Client: A phenylalanine on one helix of my target, a PqqD family protein from Coriobacteriales, lies against the heavy-chain CDR-H3 loop of my antibody Fv.

The target is: MSTSTIHTMNSPAPRREVPMKIAKGFVRRAVGDSYMVVPVGMRTQDIPGVIALSETGDFIWRKLENGATEEELVDALLVEYDVDRQRAEAGVRGFVAELADKGWLED

The starting Fv is: VH: EVQLQESGTELVKPGASVKISCKASGYDFTDFYMHWVKQRPEQGLEWIGYIYLGDGEEKYNEKFKVKATLTADQSSSTAYMQLNSLTSEDSAVYFCKRQLMFFETFDYWGQGTTLTVSS VL: DIELTQSPSSLSASLGGKVTITCKASQDILDDLGWYQHKPGKGPRLLIHYVDYLEPGIPSRFRGSGSGRDYSFSISNLEGGDIATYYCLQNYGPATFGGGTKLEIK

Modelled complex:
């Protein structure tokens, strides 16, 4: 298993440089050891339930509440958690893709 | 639309091995966890283990660690489960289940593969 | 492993009625309990997670409650489409399921 130091000169992917932000209409709640995203306002008409996130999913969601690029999300995960870069990149890519597909990211 | 397509029904003899497949389609991303679950009539559901398609990392329920071997082919978005040394206790319906990293919502399940072990 | 004892194993009810299913854990599972619906020929469907949070798209006539070791699931205004087997699931430890409850509607 290769151990790597994070480098500022990694090759960027073009799409990963565009900041992304969670669309309005969600409230995040910690409930016990789980993390819930609760639609509010007009979204309750379109989403009649809640979204459950893992701890690291909640962490990424919170970063997206303030706006972040994919690279910033990956770097934040690597600082905060014991996860390798490839796994973090794959996870962030999938998470963002799902949010985009649902229309939950700001334009 | 995400769909999980499992291999068809299997009728096998005791002592044999079988390999069940589960292919994910309708989703552009191929890095996810694939879980396997055993269902026996009147005995409920048992979690077998998972494989992460991105790097092949496996985790097993201790009860199944010798019985089952999980593999995956990321390029075809297909997970496999091999069951060894089959007995009548292995007769069951086997489900695959997709889990995305970071979510505990949006699980999708296959239709189930019925395995019958009979002499 | 954490055992989930689900009751009853089967029940029958009328259209428009209400049913309640219970699930008792062998230890405190800190509300990490969900409910699944399984219809023959289809994969299981998650209805409720973390005791009482509905999955997106699940109608509010499905409800969950409980804490500690003792959990309940109910379906109000029963419809023919609710004919299924229902399972509780805990994921506080390695995932385990209840034995299931088969619902019939007469």
């Amino acid at each position: 298993m290769s151990t790597s130091t994070i480098h500022t000169m990694n090759s960027p992917a073009p799409r990963r440089e565009v900041p992304m932000k969670i669309a309005k209409g969600f409230v995040r709640r910690a409930v016990g050891d789980s993390y819930m995203v609760v639609p509010v306002g007009m979204r309750t008409q379109d989403i009649p339930g809640v979204i459950a996130l893992s701890e690291t999913g909640d962490f990424i969601w919170r970063k997206l509440e303030n706006g972040a690029t994919e690279e910033e999300l990956v770097d934040a995960l690597l600082v905060e958690y014991d996860v390798d870069r490839q796994r973090a990149e794959a996870g962030v890519r999938g998470f963002v893709a799902e949010l985009a597909d649902k229309g939950w990211l700001e334009d | 639309e995400v769909q999980l397509q499992e291999s068809g029904t299997e009728l096998v003899k005791p002592g044999a091995s079988v390999k069940i497949s589960c292919k994910a389609s309708g989703y552009d991303f191929t890095d996810f966890y694939m879980h396997w679950v055993k269902q026996r009539p009147e005995q409920g559901l048992e979690w077998i283990g998972y494989i992460y398609l991105g790097d092949g990392e496996e985790k097993y329920n201790e009860k199944f660690k010798v019985k089952a071997t999980l593999t995956a082919d990321q390029s075809s978005s297909t997970a496999y489960m091999q069951l060894n040394s089959l007995t009548s206790e292995d007769s069951a319906v086997y489900f695959c289940k997709r889990q995305l990293m970071f979510f505990e919502t949006f699980d999708y399940w296959g239709q189930g593969t019925t395995l019958t072990v009979s002499s | 492993d954490i055992e989930l004892t689900q009751s009853p194993s089967s029940l029958s009810a009328s259209l428009g009625g209400k049913v309640t299913i219970t699930c008792k854990a062998s230890q405190d599972i800190l509300d990490d309990l969900g409910w699944y619906q399984h219809k023959p020929g289809k994969g299981p469907r998650l209805l409720i997670h973390y005791v009482d949070y509905l999955e997106p798209g699940i109608p509010s006539r499905f409800r969950g409650s409980g804490s500690g070791r003792d959990y309940s699931f109910s379906i109000s205004n029963l419809e023919g489409g609710d004919i299924a087997t229902y399972y509780c699931l805990q994921n506080y430890g390695p995932a385990t399921f209840g034995g299931g409850t088969k619902l019939e509607i007469k």

Consultant: All structures and binding effects here come from prediction, not laboratory measurement. Numbering runs sequentially along each chain. Antibody residues are marked heavy or light; the rest are the target's.

Client: The first trial pairs heavy F103M with light Y53A. Heavy Phe103 packs on Ile51, Leu53, Phe95 and Glu98, and light Tyr53 on Val31, Met36 and Val50. Is the Fv predicted to bind better?

Consultant: No, it is predicted to bind worse. The methionine keeps only Leu53 and Phe95, the alanine only Met36. Both hydrophobic patches lose cover, which probably explains the drop.

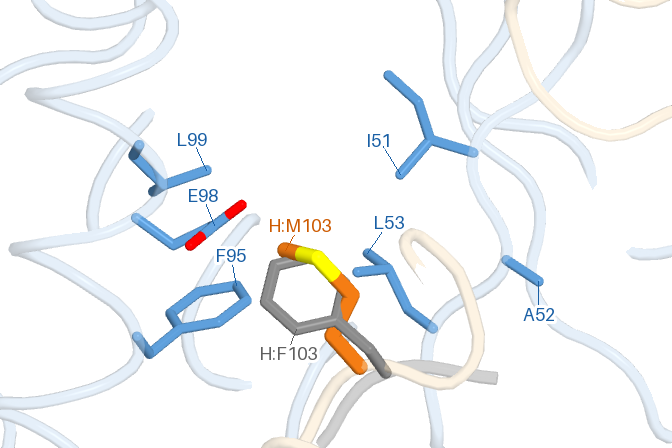
Heavy F103M near Ile51, Leu53 and Phe95, with the old side chain gray, the new orange and target residues blue. In every panel, a dashed line is a polar contact in that particular model; only those that persist from model to model count as bonds in the text.

Client: Take heavy F106L with light Y50M, Y53N and L54M. Heavy Phe106 touches Ile51, Lys102 and Trp104. Light Tyr50 hydrogen-bonds to the Val31 and Asp33 backbone, light Tyr53 covers Val31, Met36 and Val50, and light Leu54 pairs backbones with Val50. Are these expected to favour binding?

Consultant: They disfavour it in the prediction. The backbone pairing survives, but the leucine keeps only Trp104, the asparagine loses Val31, and light Met50 merely grazes Ser34. Losing aromatic surface and the tyrosine's hydrogen bonds may explain it.

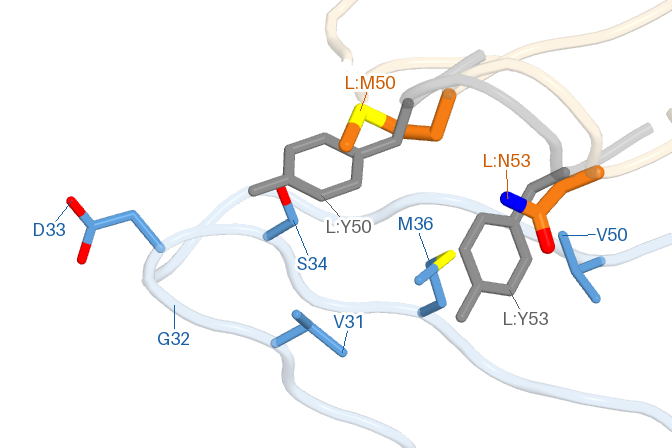
Light Y50M and Y53N near Val31, Asp33, Met36 and Val50.

Client: Can I safely order heavy F29L and Y52N with light Y50E and P56G? The originals touch Arg93, Arg87, the stretch around Asp33, and Val50, respectively.

Consultant: No, predicted binding drops sharply. No reliable pose emerges, so contacts cannot explain it, though a glutamate near Asp33 could be repelled.

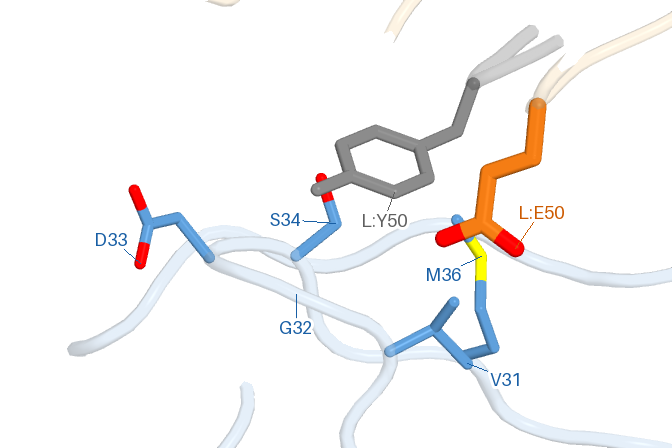
Light Y50E near Val31, Asp33 and Ser34, with the variant laid onto the earlier pose.

Client: Is predicted binding better with heavy Y52F and L100N? The tyrosine rests on Arg87, the leucine on Glu98.

Consultant: Yes, better in the model, and this becomes the working design. The phenylalanine adds Ala90 to its Arg87 contact, and the asparagine hydrogen-bonds to the Gly94 backbone. Shedding the hydroxyl may let the ring settle against the helix.

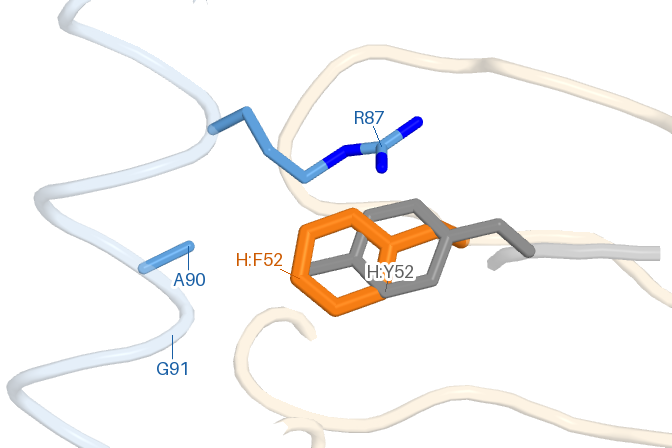
Heavy Y52F beside Arg87, Ala90 and Gly91.

Client: Consider heavy G54A, E104P and Y108F with light Y53Q. Heavy Gly54 and Glu104 make backbone bonds to Gln86 and Ala52, heavy Tyr108 brushes Glu98 and Lys102, and light Tyr53 covers Val31, Met36 and Val50. Favourable or not?

Consultant: Unfavourable, as modelled. The Gln86 bond stays, but proline, lacking an amide hydrogen, loses the Ala52 bond. Heavy Phe108 makes no lasting contact, the glutamine misses Val31, and light Leu54 unpairs from Val50. The losses may add up.

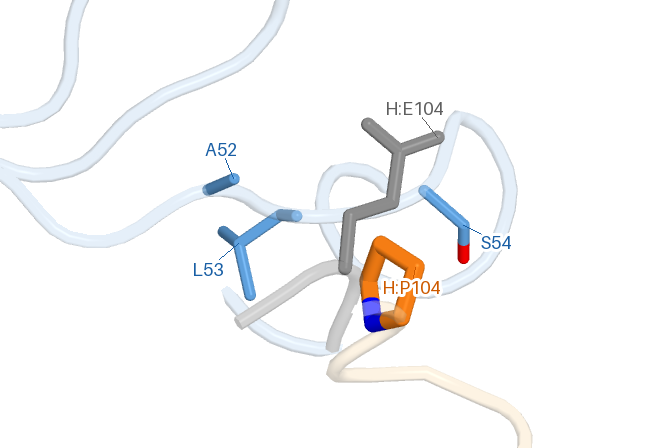
Heavy E104P beside Ala52, Leu53 and Ser54.

Client: Can I order heavy D31Y and T105N without losing predicted binding? The aspartate touches Ala90 and salt-bridges to Arg93; the threonine skims Val50, Ile51 and Ala52.

Consultant: Yes, predicted binding improves, so both carry forward. The tyrosine lies on Ala90 and Arg93, and the asparagine hydrogen-bonds to the Val50 and Ala52 backbone. These apparently outweigh the lost salt bridge.

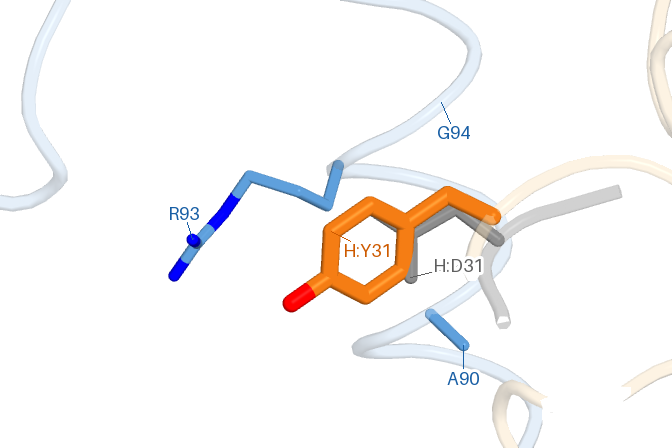
Heavy D31Y beside Ala90, Arg93 and Gly94.

Client: Do heavy Y31N and F52E improve modelled binding? Both rings touch Ala90, the first also Arg93 and the second Arg87.

Consultant: No, the prediction is worse. The asparagine bonds to the Ala90 backbone and the glutamate salt-bridges to Arg87, but this helix face seems to prefer rings.

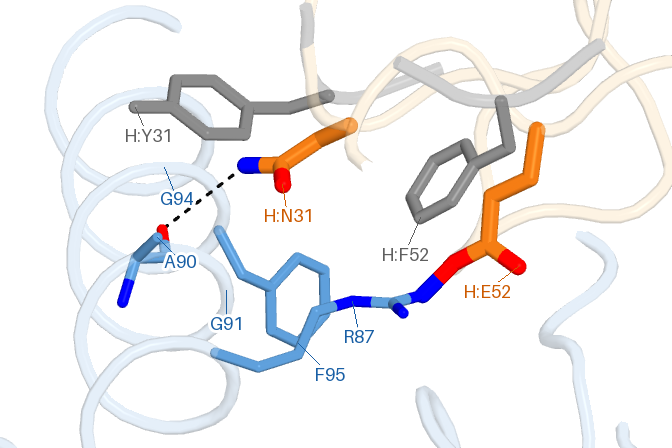
Heavy Y31N and F52E near Arg87 and Ala90, with the old binder laid onto the new pose.

Client: Which way do heavy F103Y and light Y53P push computed binding? The phenylalanine now touches Ile51, Leu53, Phe95, Glu98 and Trp104, the tyrosine Met36 and Val50.

Consultant: Sharply down, the model says. Heavy Tyr103 keeps only Leu53 and Phe95, while the proline retains both partners. A hydroxyl may suit this greasy pocket poorly, or proline may strain CDR-L2.

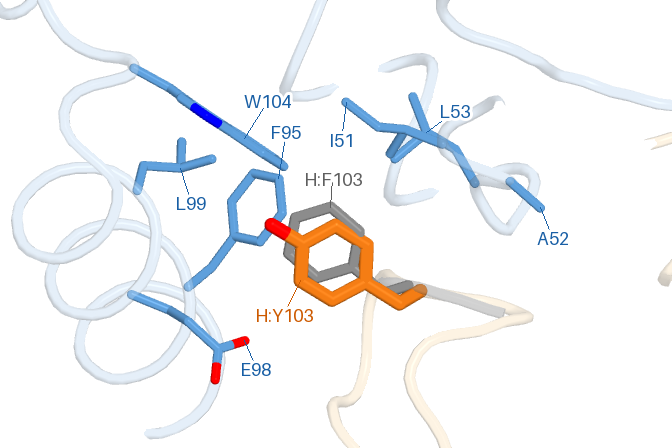
Heavy F103Y among Ile51, Leu53, Phe95 and Trp104.

Client: Is heavy E104P with light D32H a safe order? The glutamate bonds to the Ala52 backbone and packs from there to Ser54; the aspartate has no stable partner.

Consultant: Yes, computed binding improves, and both join the working design. Proline keeps the packing, though its position and heavy Asn105 lose their hydrogen bonds. The histidine packs on and hydrogen-bonds to Asp33, plausibly a better neighbour for it than another acid. Since E104P also appears in a lower-ranked variant, its own effect is unclear.

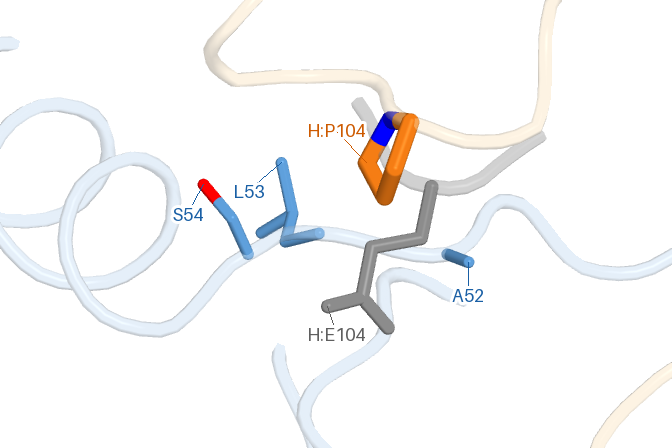
Heavy E104P against Ala52, Leu53 and Ser54.

Client: Is predicted binding stronger with heavy Y31D, M101I and F103I plus light E55T? In order, the originals touch Ala90, Arg93 and Gly94; Ser54, Arg87 and Gly91; the pocket around Phe95; and, faintly, Pro48 to Val50.

Consultant: No, it is predicted to be much weaker. The Arg93 salt bridge returns and the threonine changes little, but heavy Ile101 keeps only its backbone bond to Ser54, and heavy Ile103 only Phe95. Branching near the backbone may fit this loop badly.

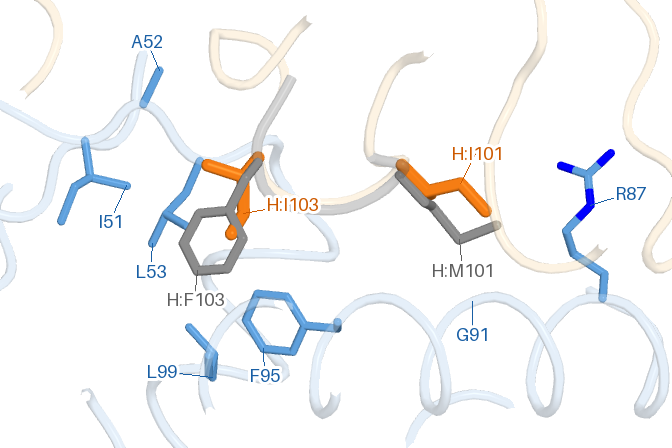
Heavy F103I and M101I near Leu53, Arg87, Gly91 and Phe95.

Client: Are heavy Y33E and Y108E expected to favour binding? The first tyrosine grazes Arg87, the second Glu98 and Lys102.

Consultant: They disfavour it, by prediction. Heavy Glu33 salt-bridges to Arg87, but heavy Met101 loses that arginine and heavy Glu108 finds no partner. With heavy Asp55 and Glu57 nearby, more acid may be redundant.

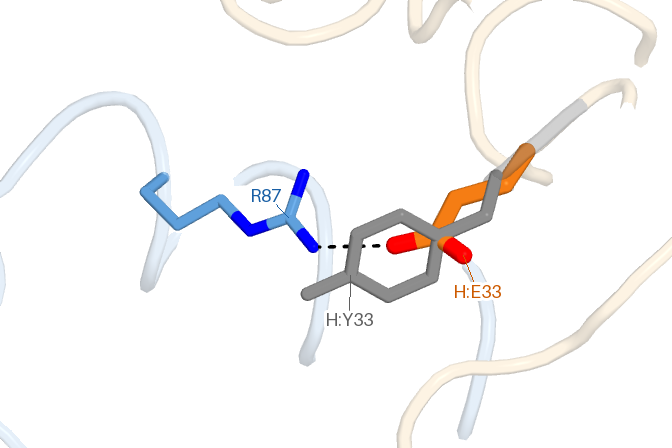
Heavy Y33E beside Arg87.

Client: Can I order heavy F52Y and light L54V without worry? The phenylalanine touches Arg87 and Ala90; the leucine pairs backbones with Val50.

Consultant: No, binding is expected to drop. Valine preserves the pairing, but tyrosine loses Ala90, and heavy Gly54 loses Gln86. That again suggests the hydroxyl is unwelcome, though it is not tested alone.

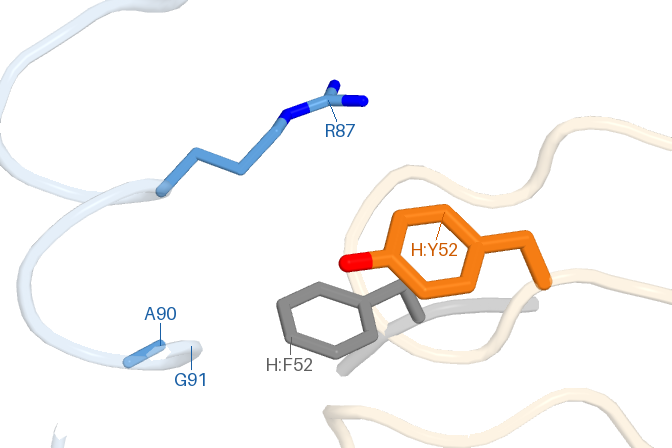
Heavy F52Y near Arg87, Ala90 and Gly91.

Client: Is the Fv predicted to bind better with heavy N100T and F102L? The asparagine bonds to Gly94. The phenylalanine pairs backbones with Ser54 and nestles among Thr56, Gly57, Ile60, Gly91 and Phe95.

Consultant: No, far worse in the prediction, with no trustworthy pose. The glycines probably leave a hollow that needs a broad ring, but either substitution could be responsible.

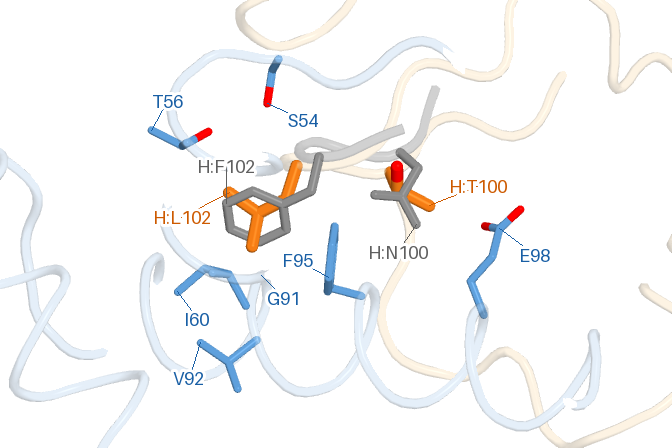
Heavy F102L and N100T near Ser54, Ile60, Gly91 and Phe95.

Client: Do heavy F106M and light E55T help or hinder? The phenylalanine touches Ile51, Glu98, Lys102 and Trp104; the glutamate skims Pro48 to Val50.

Consultant: Neither, it seems: predicted binding is about the same, so the working design stands. Both keep their contacts, suggesting a long, flexible hydrophobe can replace that ring.

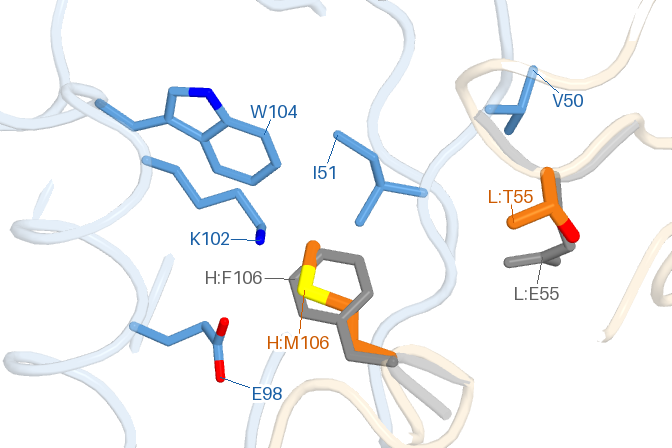
Heavy F106M and light E55T near Val50, Ile51, Lys102 and Trp104.

Client: Can I safely order heavy F29L and F103L with light L30R and E55N? Heavy Phe103 fills the Phe95 pocket, light Glu55 skims Pro48 to Val50, and the others lack steady contacts.

Consultant: Yes, modelled binding improves, and all are kept. Light Arg30 salt-bridges to Asp33, and light His49 gains Met36 and a bond to the Val50 backbone. Heavy Leu29 and light Asn55 add no contacts. Heavy Leu103 keeps only Phe95 and Glu98, so the new charge pair may offset lost packing.

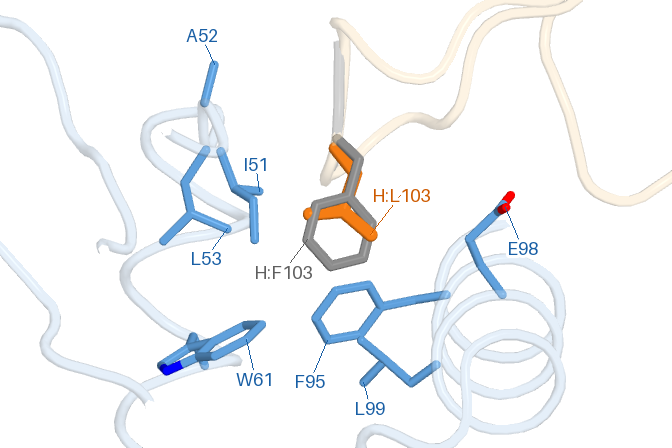
Heavy F103L near Leu53, Phe95 and Glu98.

Client: Is computed binding better with heavy Y33M and E57M? The tyrosine now hydrogen-bonds to Arg87, and the glutamate salt-bridges to it.

Consultant: No, about the same by prediction, so neither is kept. Both methionines only graze Arg87; perhaps heavy Asp55 is partner enough.

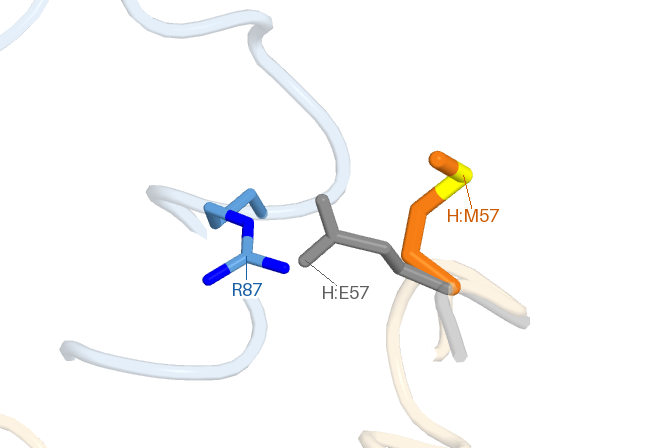
Heavy E57M beside Arg87.

Client: Which design comes out best?

Consultant: The one with heavy F29L, D31Y, Y52F, L100N, F103L, E104P and T105N, and light L30R, D32H and E55N. It is predicted to bind far better than the start, with a confidently modelled interface.

Its sequence is: VH: EVQLQESGTELVKPGASVKISCKASGYDLTYFYMHWVKQRPEQGLEWIGYIFLGDGEEKYNEKFKVKATLTADQSSSTAYMQLNSLTSEDSAVYFCKRQNMFLPNFDYWGQGTTLTVSS VL: DIELTQSPSSLSASLGGKVTITCKASQDIRDHLGWYQHKPGKGPRLLIHYVDYLNPGIPSRFRGSGSGRDYSFSISNLEGGDIATYYCLQNYGPATFGGGTKLEIK

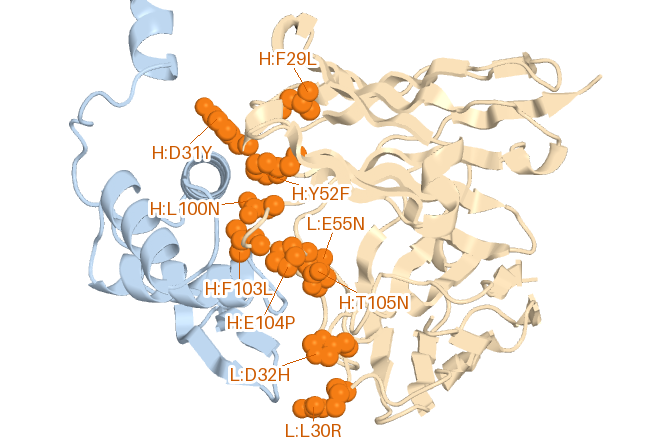
The final complex, target pale blue and binder pale orange, with side chains changed from the start as orange spheres.

Client: So what does this target want?

Consultant: The predictions favour a hydrophobic CDR-H3: methionine at heavy 101, phenylalanine at heavy 102 between Gly57 and Gly91, leucine or phenylalanine at heavy 103 against Phe95, and phenylalanine or methionine at heavy 106 by Trp104. They favour tyrosine at heavy 31 and phenylalanine at heavy 52 over Ala90, tyrosines at light 50 and 53 by Val31 and Met36, and arginine at light 30 and histidine at light 32 facing Asp33. Backbone pairing with Val50 and Ser54 is worth preserving.

They discourage trading those rings for small or polar side chains, adding acids around Arg87, and putting tyrosine, isoleucine or methionine at heavy 103. Because every trial combines substitutions, each single preference remains an inference.